Mutating a minibinder against a PqqD family protein

The surface this binder covers, on a PqqD family protein from Sphingomonadales, is a set of strands bearing aliphatic and aromatic side chains, with charged residues at the rim and a helix alongside. The 76-residue minibinder meets it mainly with its second strand and third helix.

Target sequence: MNLTDPITLSEDVVAREVGDETMLLDLASGTYFGLSTVGGRFWQFLEDGMSVTTARDRLLELFEVEAEELDADLTDLLGQLAQQGLIAVP

Starting binder sequence: SLEEEKEELGLRIEYDPKKGWLKFTNRVKSDDPEERRAKRERALRIMERELRRFYGDERAREKIEVLREFMALLNQ

Backbone model:
Amino acid sequence: MNLTDPITLSEDVVAREVGDETMLLDLASGTYFGLSTVGGRFWQFLEDGMSVTTARDRLLELFEVEAEELDADLTDLLGQLAQQGLIAVP
Amino acid sequence: SLEEEKEELGLRIEYDPKKGWLKFTNRVKSDDPEERRAKRERALRIMERELRRFYGDERAREKIEVLREFMALLNQ
Repeated sequence: MNLTDPITLSEDVVAREVGDETMLLDLASGTYFGLSTVGGRFWQFLEDGMSVTTARDRLLELFEVEAEELDADLTDLLGQLAQQGLIAVP
Repeated sequence: SLEEEKEELGLRIEYDPKKGWLKFTNRVKSDDPEERRAKRERALRIMERELRRFYGDERAREKIEVLREFMALLNQ
């Protein structure tokens, strides 16, 4: 998946923050998924209605990460989320 | 064995050394509601043990509480 791909989030995901991490449950599939601090903020931004690229830009402001490293990590995360059914490409 | 039990329960547990956390997925496939619930409960106990092993009892507690909340939601 690419960062410019349009995506939709599953409507059946419940998120809970645990410390600085986030745990997701997809009620439709019964799938649990754990997210790092950066991944949890990314998910939250997407739930708030931001595009992937807007959320990515906000993460660069919040965290001390290189843009190339963040882009690779988010691309991998999007792939994992899609594989697990938590997001889809329309 | 533990690996066989994880396969039976549809449970995958992965350590992500770059991110320093455990990743769980659990997809129980059964048409029988009682069997599905029992398998989810077995998977939960395994996830709890792995969380304690990886994070220690103190840090695992909140994650276990969330997993139990999630189990209750799935059983509604």

All structures and outcomes here come from computation, and none was measured in an experiment. Each step mutates the running best, which is initially the starting binder, and only improvements are carried forward.

Binder Glu62, in the third helix, rests against target Val18. Does the glutamate 62 to glycine variant bind the target better or worse than the running best?

Far better, by prediction, so Gly62 is kept. Glycine only grazes Val18, but binder Arg59 gains a salt bridge to target Glu21, and binder Lys19 switches its bridge from target Asp73 to Asp76. Removing a negative charge near Glu21 may help the helix settle.

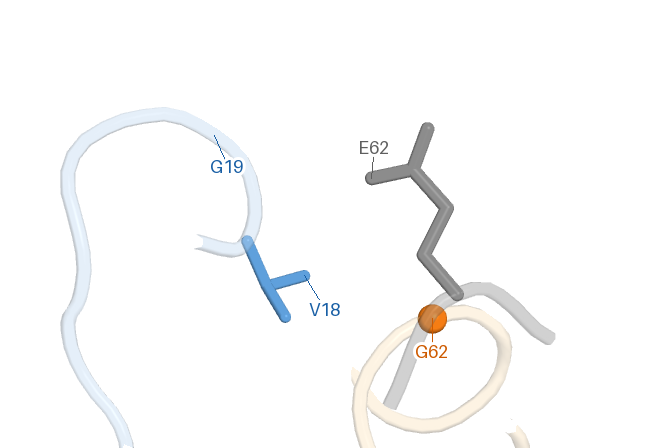
Glutamate 62 to glycine, with the old side chain gray, the new residue orange, and target Val18 and Gly19 blue. Dashes in these pictures mark polar contacts in a single prediction; the discussion ignores those that don't recur across predictions.

Binder Lys23, in the second strand, touches target Thr31, Phe33 and Gln84 and hydrogen-bonds to Gln80. True or false: lysine 23 to glutamine loosens binding?

True; predicted binding is far weaker. Glutamine keeps only Phe33, the binder shifts, and its Trp21 leaves target Phe33 and Gln80. Lysine's reach probably helps hold this arrangement.

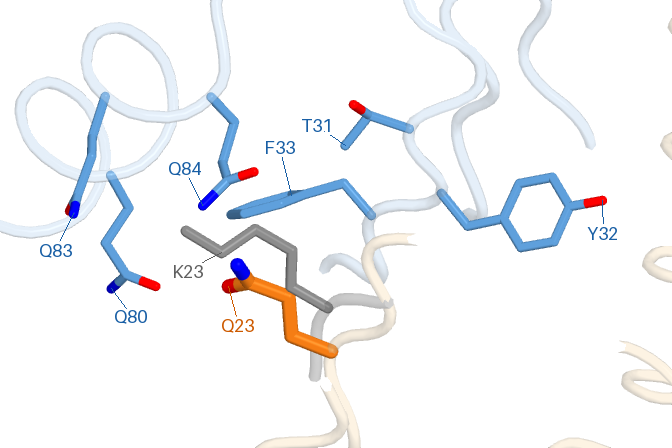
Lysine 23 to glutamine, near target Thr31, Phe33, Gln80 and Gln84.

In the third helix, binder Lys63 lies against target Val18 and Met23, forms a salt bridge with Glu21 and hydrogen-bonds to Tyr32. Does lysine 63 to tyrosine help, hurt or do neither?

It hurts predicted binding greatly. Tyrosine retains the nonpolar contacts, but offers Glu21 only a hydrogen bond and loses the bond to Tyr32. A flexible, positive side chain seems better suited here.

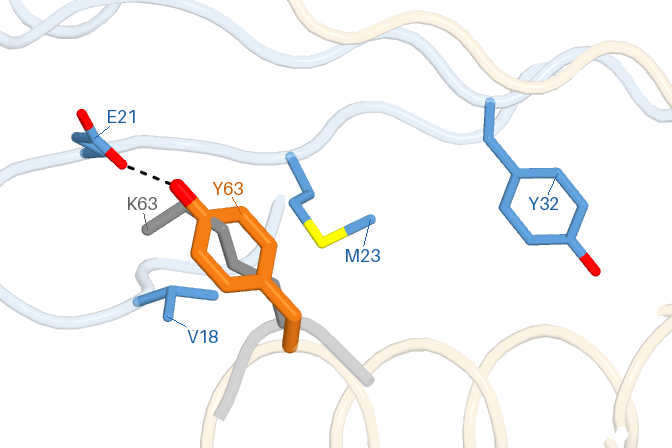
Lysine 63 to tyrosine, with target Val18, Glu21, Met23 and Tyr32.

Binder Met71, further along that helix, has no lasting target contact. What happens with methionine 71 to histidine?

Modelled binding gets weaker. Histidine brushes target Tyr32, while binder Thr25 loses its hydrogen bond to target Gln84. A polar ring may fit less comfortably than flexible methionine.

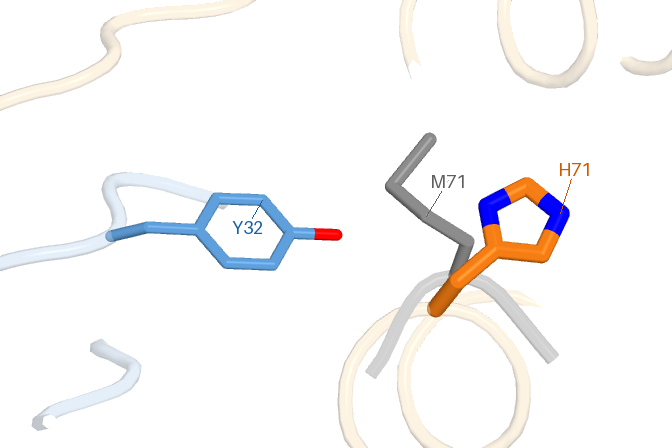
Methionine 71 to histidine, beside target Tyr32.

Binder Gly62 scarcely reaches target Val18. Should we expect glycine 62 to asparagine to improve the binder?

No, expect a decline. Asparagine makes no more of Val18, and hydrogen bonds to target Gln84 and Tyr32 disappear elsewhere. Since asparagine is neutral, glycine's advantage may involve size or flexibility as well as charge.

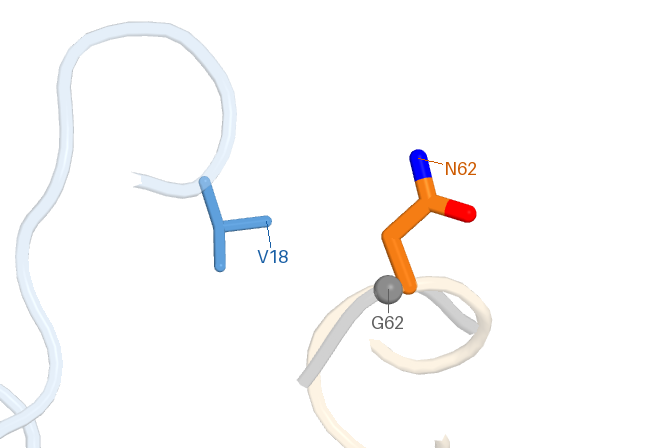
Glycine 62 to asparagine, beside target Val18.

On the binder's strand, Asn26 shares a backbone hydrogen bond with target Gly30; on the binder's third helix, Phe70 spans target Leu25 to Leu27 and Gly30 to Tyr32. Does a variant with asparagine 26 to glutamine plus phenylalanine 70 to leucine bind better or worse than the running best?

Better; predicted binding improves, and both are kept. The backbone bond survives, and leucine confines itself to target Leu25 and Tyr32. The smaller side chain may fit this patch more easily, though neither mutation can be credited alone.

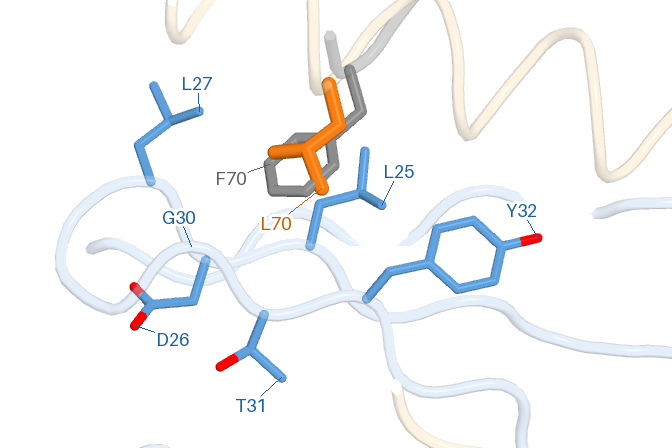
Phenylalanine 70 to leucine, with target Leu25, Leu27, Gly30 and Tyr32.

Binder Lys23 now touches target Phe33 and Gln84 and still bonds to Gln80. True or false: lysine 23 to glutamine weakens this running best?

True, and the computed drop is large. Glutamine only skims target Phe33 and Gly34, and the binder moves, taking its Trp21 toward target Glu21 and Met23. In this setting, the lost link to the target helix is a plausible cause.

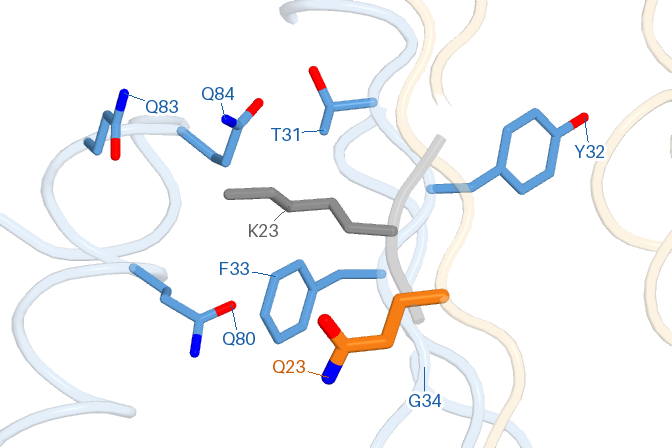
Lysine 23 to glutamine, near target Phe33, Gly34, Gln80 and Gln84.

Binder Arg61 sits in the third helix without a persistent target contact. Is arginine 61 to glutamate helpful, harmful or neutral?

Very harmful, by prediction. Glutamate makes no lasting contact either, yet binder Lys19, Trp21 and Lys23 all lose interactions with the target. Local contacts do not explain this result.

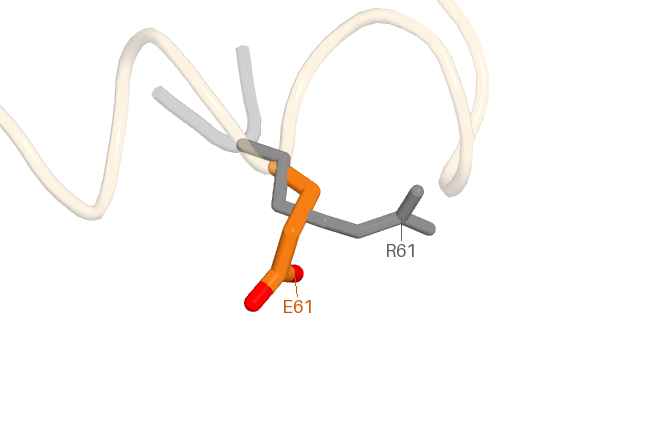
Arginine 61 to glutamate, with no target residue close enough to be drawn.

Binder Lys39, in the second helix, makes no stable target contact, while binder Lys23 still meets target Phe33, Gln80 and Gln84. What happens to binding if we go with lysine 23 to glutamine together with lysine 39 to leucine?

Predicted binding gets much weaker. Glutamine holds target Phe33 and Gln80 but loses Gln84, and binder Trp21 leaves Phe33. Keeping the Gln80 hydrogen bond is apparently not enough, and the leucine, which gains no stable contact, brings no rescue.

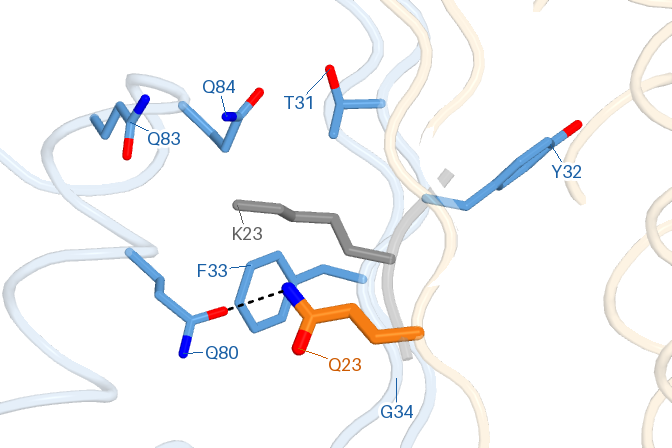
Lysine 23 to glutamine, near target Phe33, Gln80 and Gln84.

Binder Lys19, in a loop, forms salt bridges with target Asp73 and Asp76. Binder Lys23 meets target Phe33, Gln80 and Gln84, and binder Thr25 hydrogen-bonds to that same Gln84. If we introduce lysine 19 to serine, lysine 23 to glutamine and threonine 25 to serine, should we expect the binder to improve?

Yes, improvement is expected, and all three are kept. The binder repositions: its Ser19 makes only glancing contacts, its Gln23 touches target Phe33 and bonds to the Gly34 backbone, and its Ser25 meets target Thr31. Binder Lys18 takes over the bridge to target Asp76. Glutamine's effect seems to depend on its neighbours, with one or both serines perhaps allowing an arrangement that suits it.

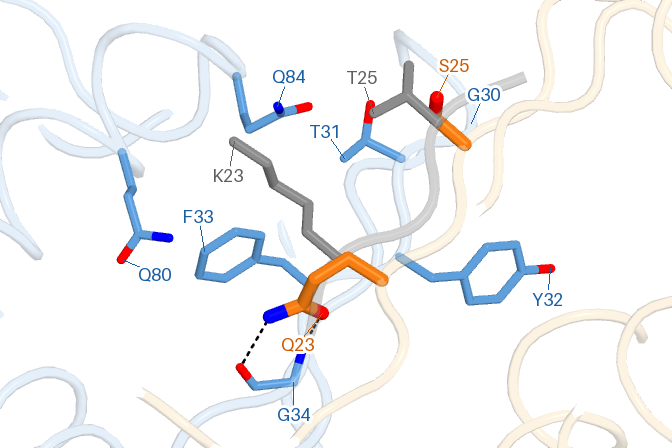
Lysine 23 to glutamine and threonine 25 to serine, with target Thr31, Phe33, Gly34 and Gln84.

Binder Trp21, on the strand, now nestles among target Val18, Glu21, Thr22, Met23, Gly34 and Leu35. Binder Gln26 bonds to the backbone of target Gly30, and binder Leu70 touches target Val14, Arg16, Met23, Leu25 and Tyr32. Does a variant with tryptophan 21 to arginine, glutamine 26 to phenylalanine and leucine 70 to phenylalanine bind better or worse than the running best?

Worse; modelled binding drops steeply. Arginine forms a salt bridge with target Glu21 but abandons most of tryptophan's contacts. Both phenylalanines reach target Tyr32, yet backbone bonds to target Gly30 and Tyr32 vanish. Lost packing and strand pairing probably outweigh the gains.

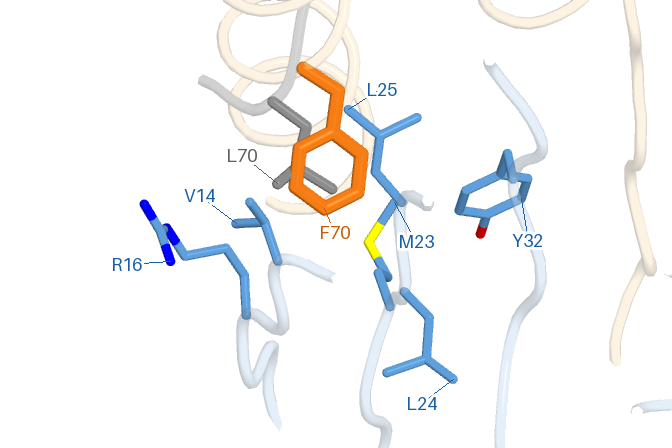
Leucine 70 to phenylalanine, with target Val14, Arg16, Met23, Leu25 and Tyr32.

Binder Gln23 engages target Phe33 and Gly34, and binder Gln26 pairs with target Gly30. True or false: the variant with glutamine 23 to arginine and glutamine 26 to phenylalanine binds less tightly than the running best?

True; it is predicted to bind far less tightly. The variant cannot be placed reliably on the target, so its contacts are unknown. Two bulkier residues might disrupt the strand's fit.

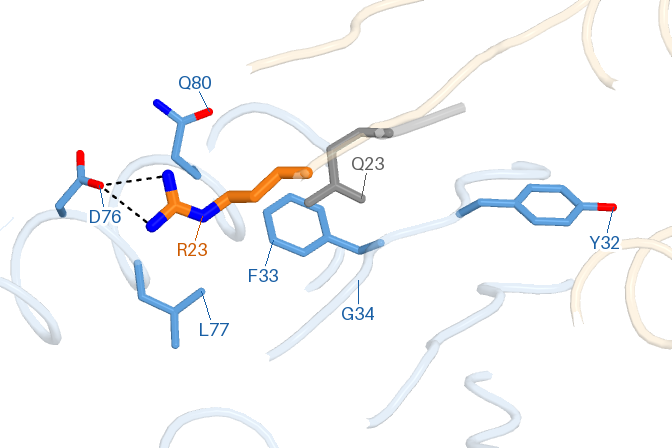
Glutamine 23 to arginine, with target Phe33, Gly34, Asp76 and Gln80.

Along the third helix, binder Gly62 grazes target Val18, binder Leu70 covers the patch around target Leu25, and binder Leu74 touches target Leu27. How would you rate glycine 62 to glutamate, leucine 70 to valine and leucine 74 to phenylalanine together: helpful, harmful or neutral?

They hurt modelled binding. Glutamate contacts target Val18 and the Gly19 backbone, and phenylalanine keeps Leu27, but valine reaches only Leu25. Binder Lys63 also loses its bridge to target Glu21. Valine may be too short and the acid unwelcome, though their effects are not separated.

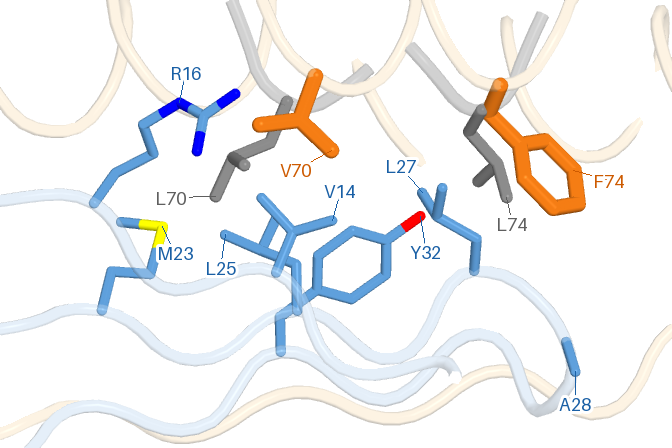
Leucine 70 to valine and leucine 74 to phenylalanine, with target Met23, Leu25, Leu27 and Tyr32.

Binder Trp21 still lies by target Met23 and hydrogen-bonds to target Glu21 and Leu35, while binder Leu70 covers its patch. What happens with tryptophan 21 to arginine and leucine 70 to phenylalanine?

Predicted binding weakens severely, even with binder Gln26 intact. Arginine touches only target Glu21, whereas phenylalanine retains broad contact. That suggests the missing tryptophan matters most, without isolating it.

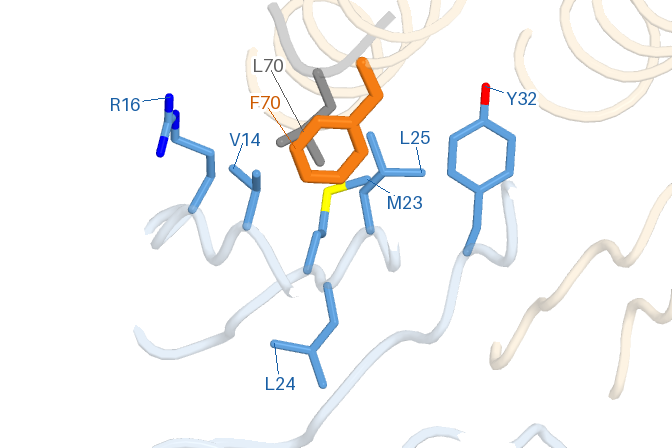
Leucine 70 to phenylalanine, with target Arg16, Met23, Leu24, Leu25 and Tyr32.

Target Glu21 receives both a hydrogen bond from binder Trp21 and a salt bridge from binder Lys63. Should we expect tryptophan 21 to lysine and lysine 63 to alanine to improve the binder?

No, expect a large decline. No trustworthy bound arrangement emerges, so the new contacts are unknown. Removing a large ring and a charge partner together probably leaves too little to anchor the binder.

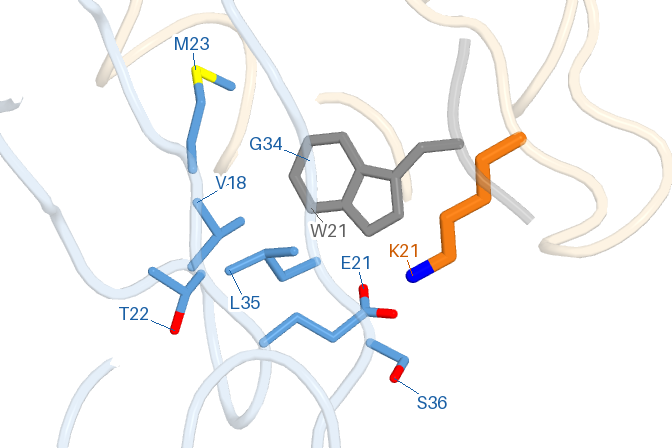
Tryptophan 21 to lysine, laid onto the earlier design's pose, with target Val18, Glu21, Met23 and Leu35.

Binder Phe54, in the second helix, has no sustained target contact. Does the phenylalanine 54 to isoleucine variant bind better or worse than the running best?

Better; predicted binding improves, and Ile54 is kept. It makes no sustained contact either, but the binder shifts, and its Trp21 leaves target Val18 for Phe33, Leu77 and Gln80. Repacking within the binder may let the tryptophan settle between the target's strand and helix.

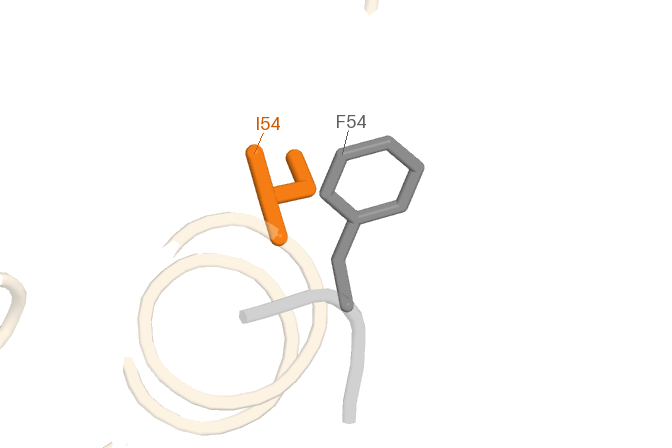
Phenylalanine 54 to isoleucine, with no target residue near enough to show.

Binder Trp21 now sits among target Phe33, Leu35, Leu77, Gln80, Leu81 and Gln84. Binder Gln23 hydrogen-bonds to target Gln84, and binder Arg59 pairs with target Glu21. True or false: tryptophan 21 to glycine, glutamine 23 to isoleucine and arginine 59 to glutamate together loosen binding?

True; computed binding falls sharply and the binder moves. Glycine vacates the pocket, isoleucine touches target Gln84 without the hydrogen bond, and glutamate puts a like charge beside target Glu21. Each could contribute.

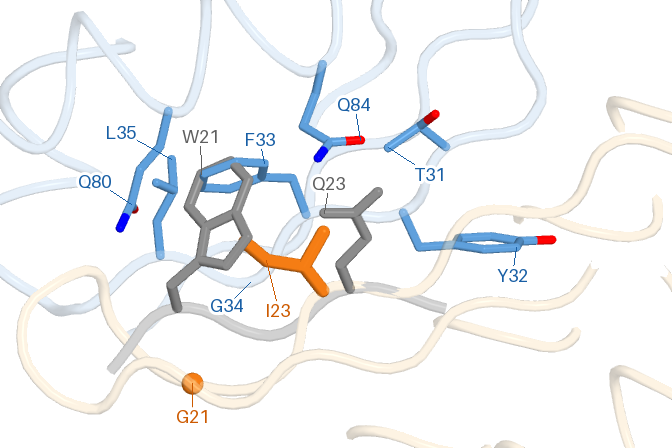
Tryptophan 21 to glycine and glutamine 23 to isoleucine, with target Phe33, Leu35, Gln80 and Gln84.

On the strand, binder Phe24 leans on target Tyr32 and shares a backbone hydrogen bond with it. Does phenylalanine 24 to histidine help, hurt or do neither?

It hurts, by a wide predicted margin. Both interactions survive, but the binder shifts and its Trp21 loses target Phe33, Leu35 and Gln80. The more polar ring may support the strand less well.

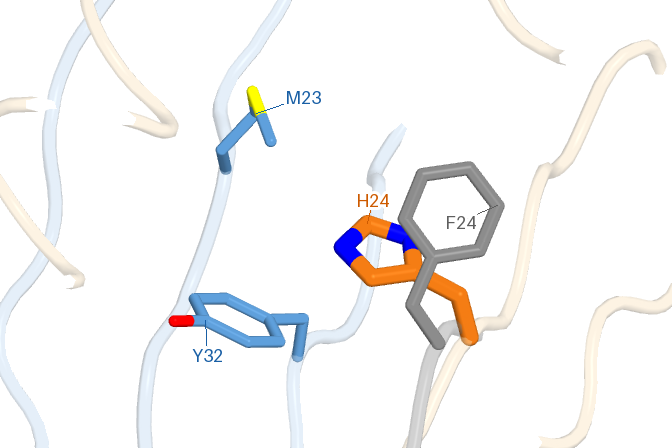
Phenylalanine 24 to histidine, with target Met23 and Tyr32.

The overall best design carries Ser19, Gln23, Ser25, Gln26, Ile54, Gly62 and Leu70, and is predicted to bind far better than the start, with a confidently modelled interface.

Final binder sequence: SLEEEKEELGLRIEYDPKSGWLQFSQRVKSDDPEERRAKRERALRIMERELRRIYGDERARGKIEVLRELMALLNQ

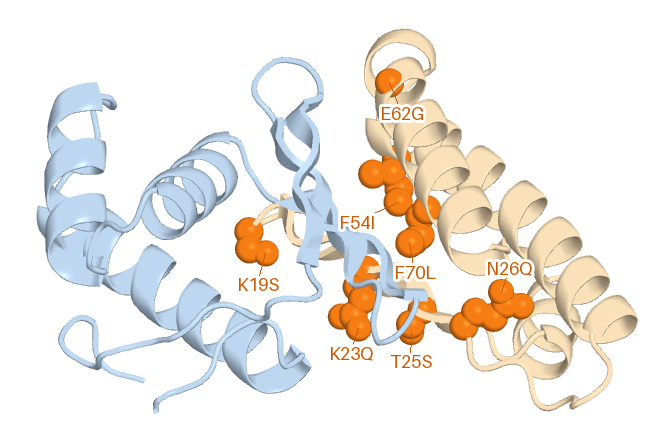
The whole final complex, with the target pale blue, the binder pale orange and side chains that differ from the start as orange spheres.

Against this target, the predictions favor a binder strand that pairs with the backbone of target Tyr32 and Gly34. On that strand, they favor tryptophan at 21 to fill the pocket by target Phe33 and Leu77, and phenylalanine at 24 against target Tyr32. Glutamine at binder position 23 is favored only in designs that also carry serines at 19 and 25.

On the binder's third helix, they favor positive side chains at 59 and 63 facing target Glu21, glycine at 62, and a medium-sized leucine at 70 over target Leu25 and Tyr32, although positions 21, 59 and 70 were changed only alongside others. They disfavor acids at binder positions 59, 61 and 62, histidine at 24 or 71, and variants that give up Trp21. Residues outside the interface, such as binder Ile54 and Arg61, also count, apparently by influencing how the contacting residues sit.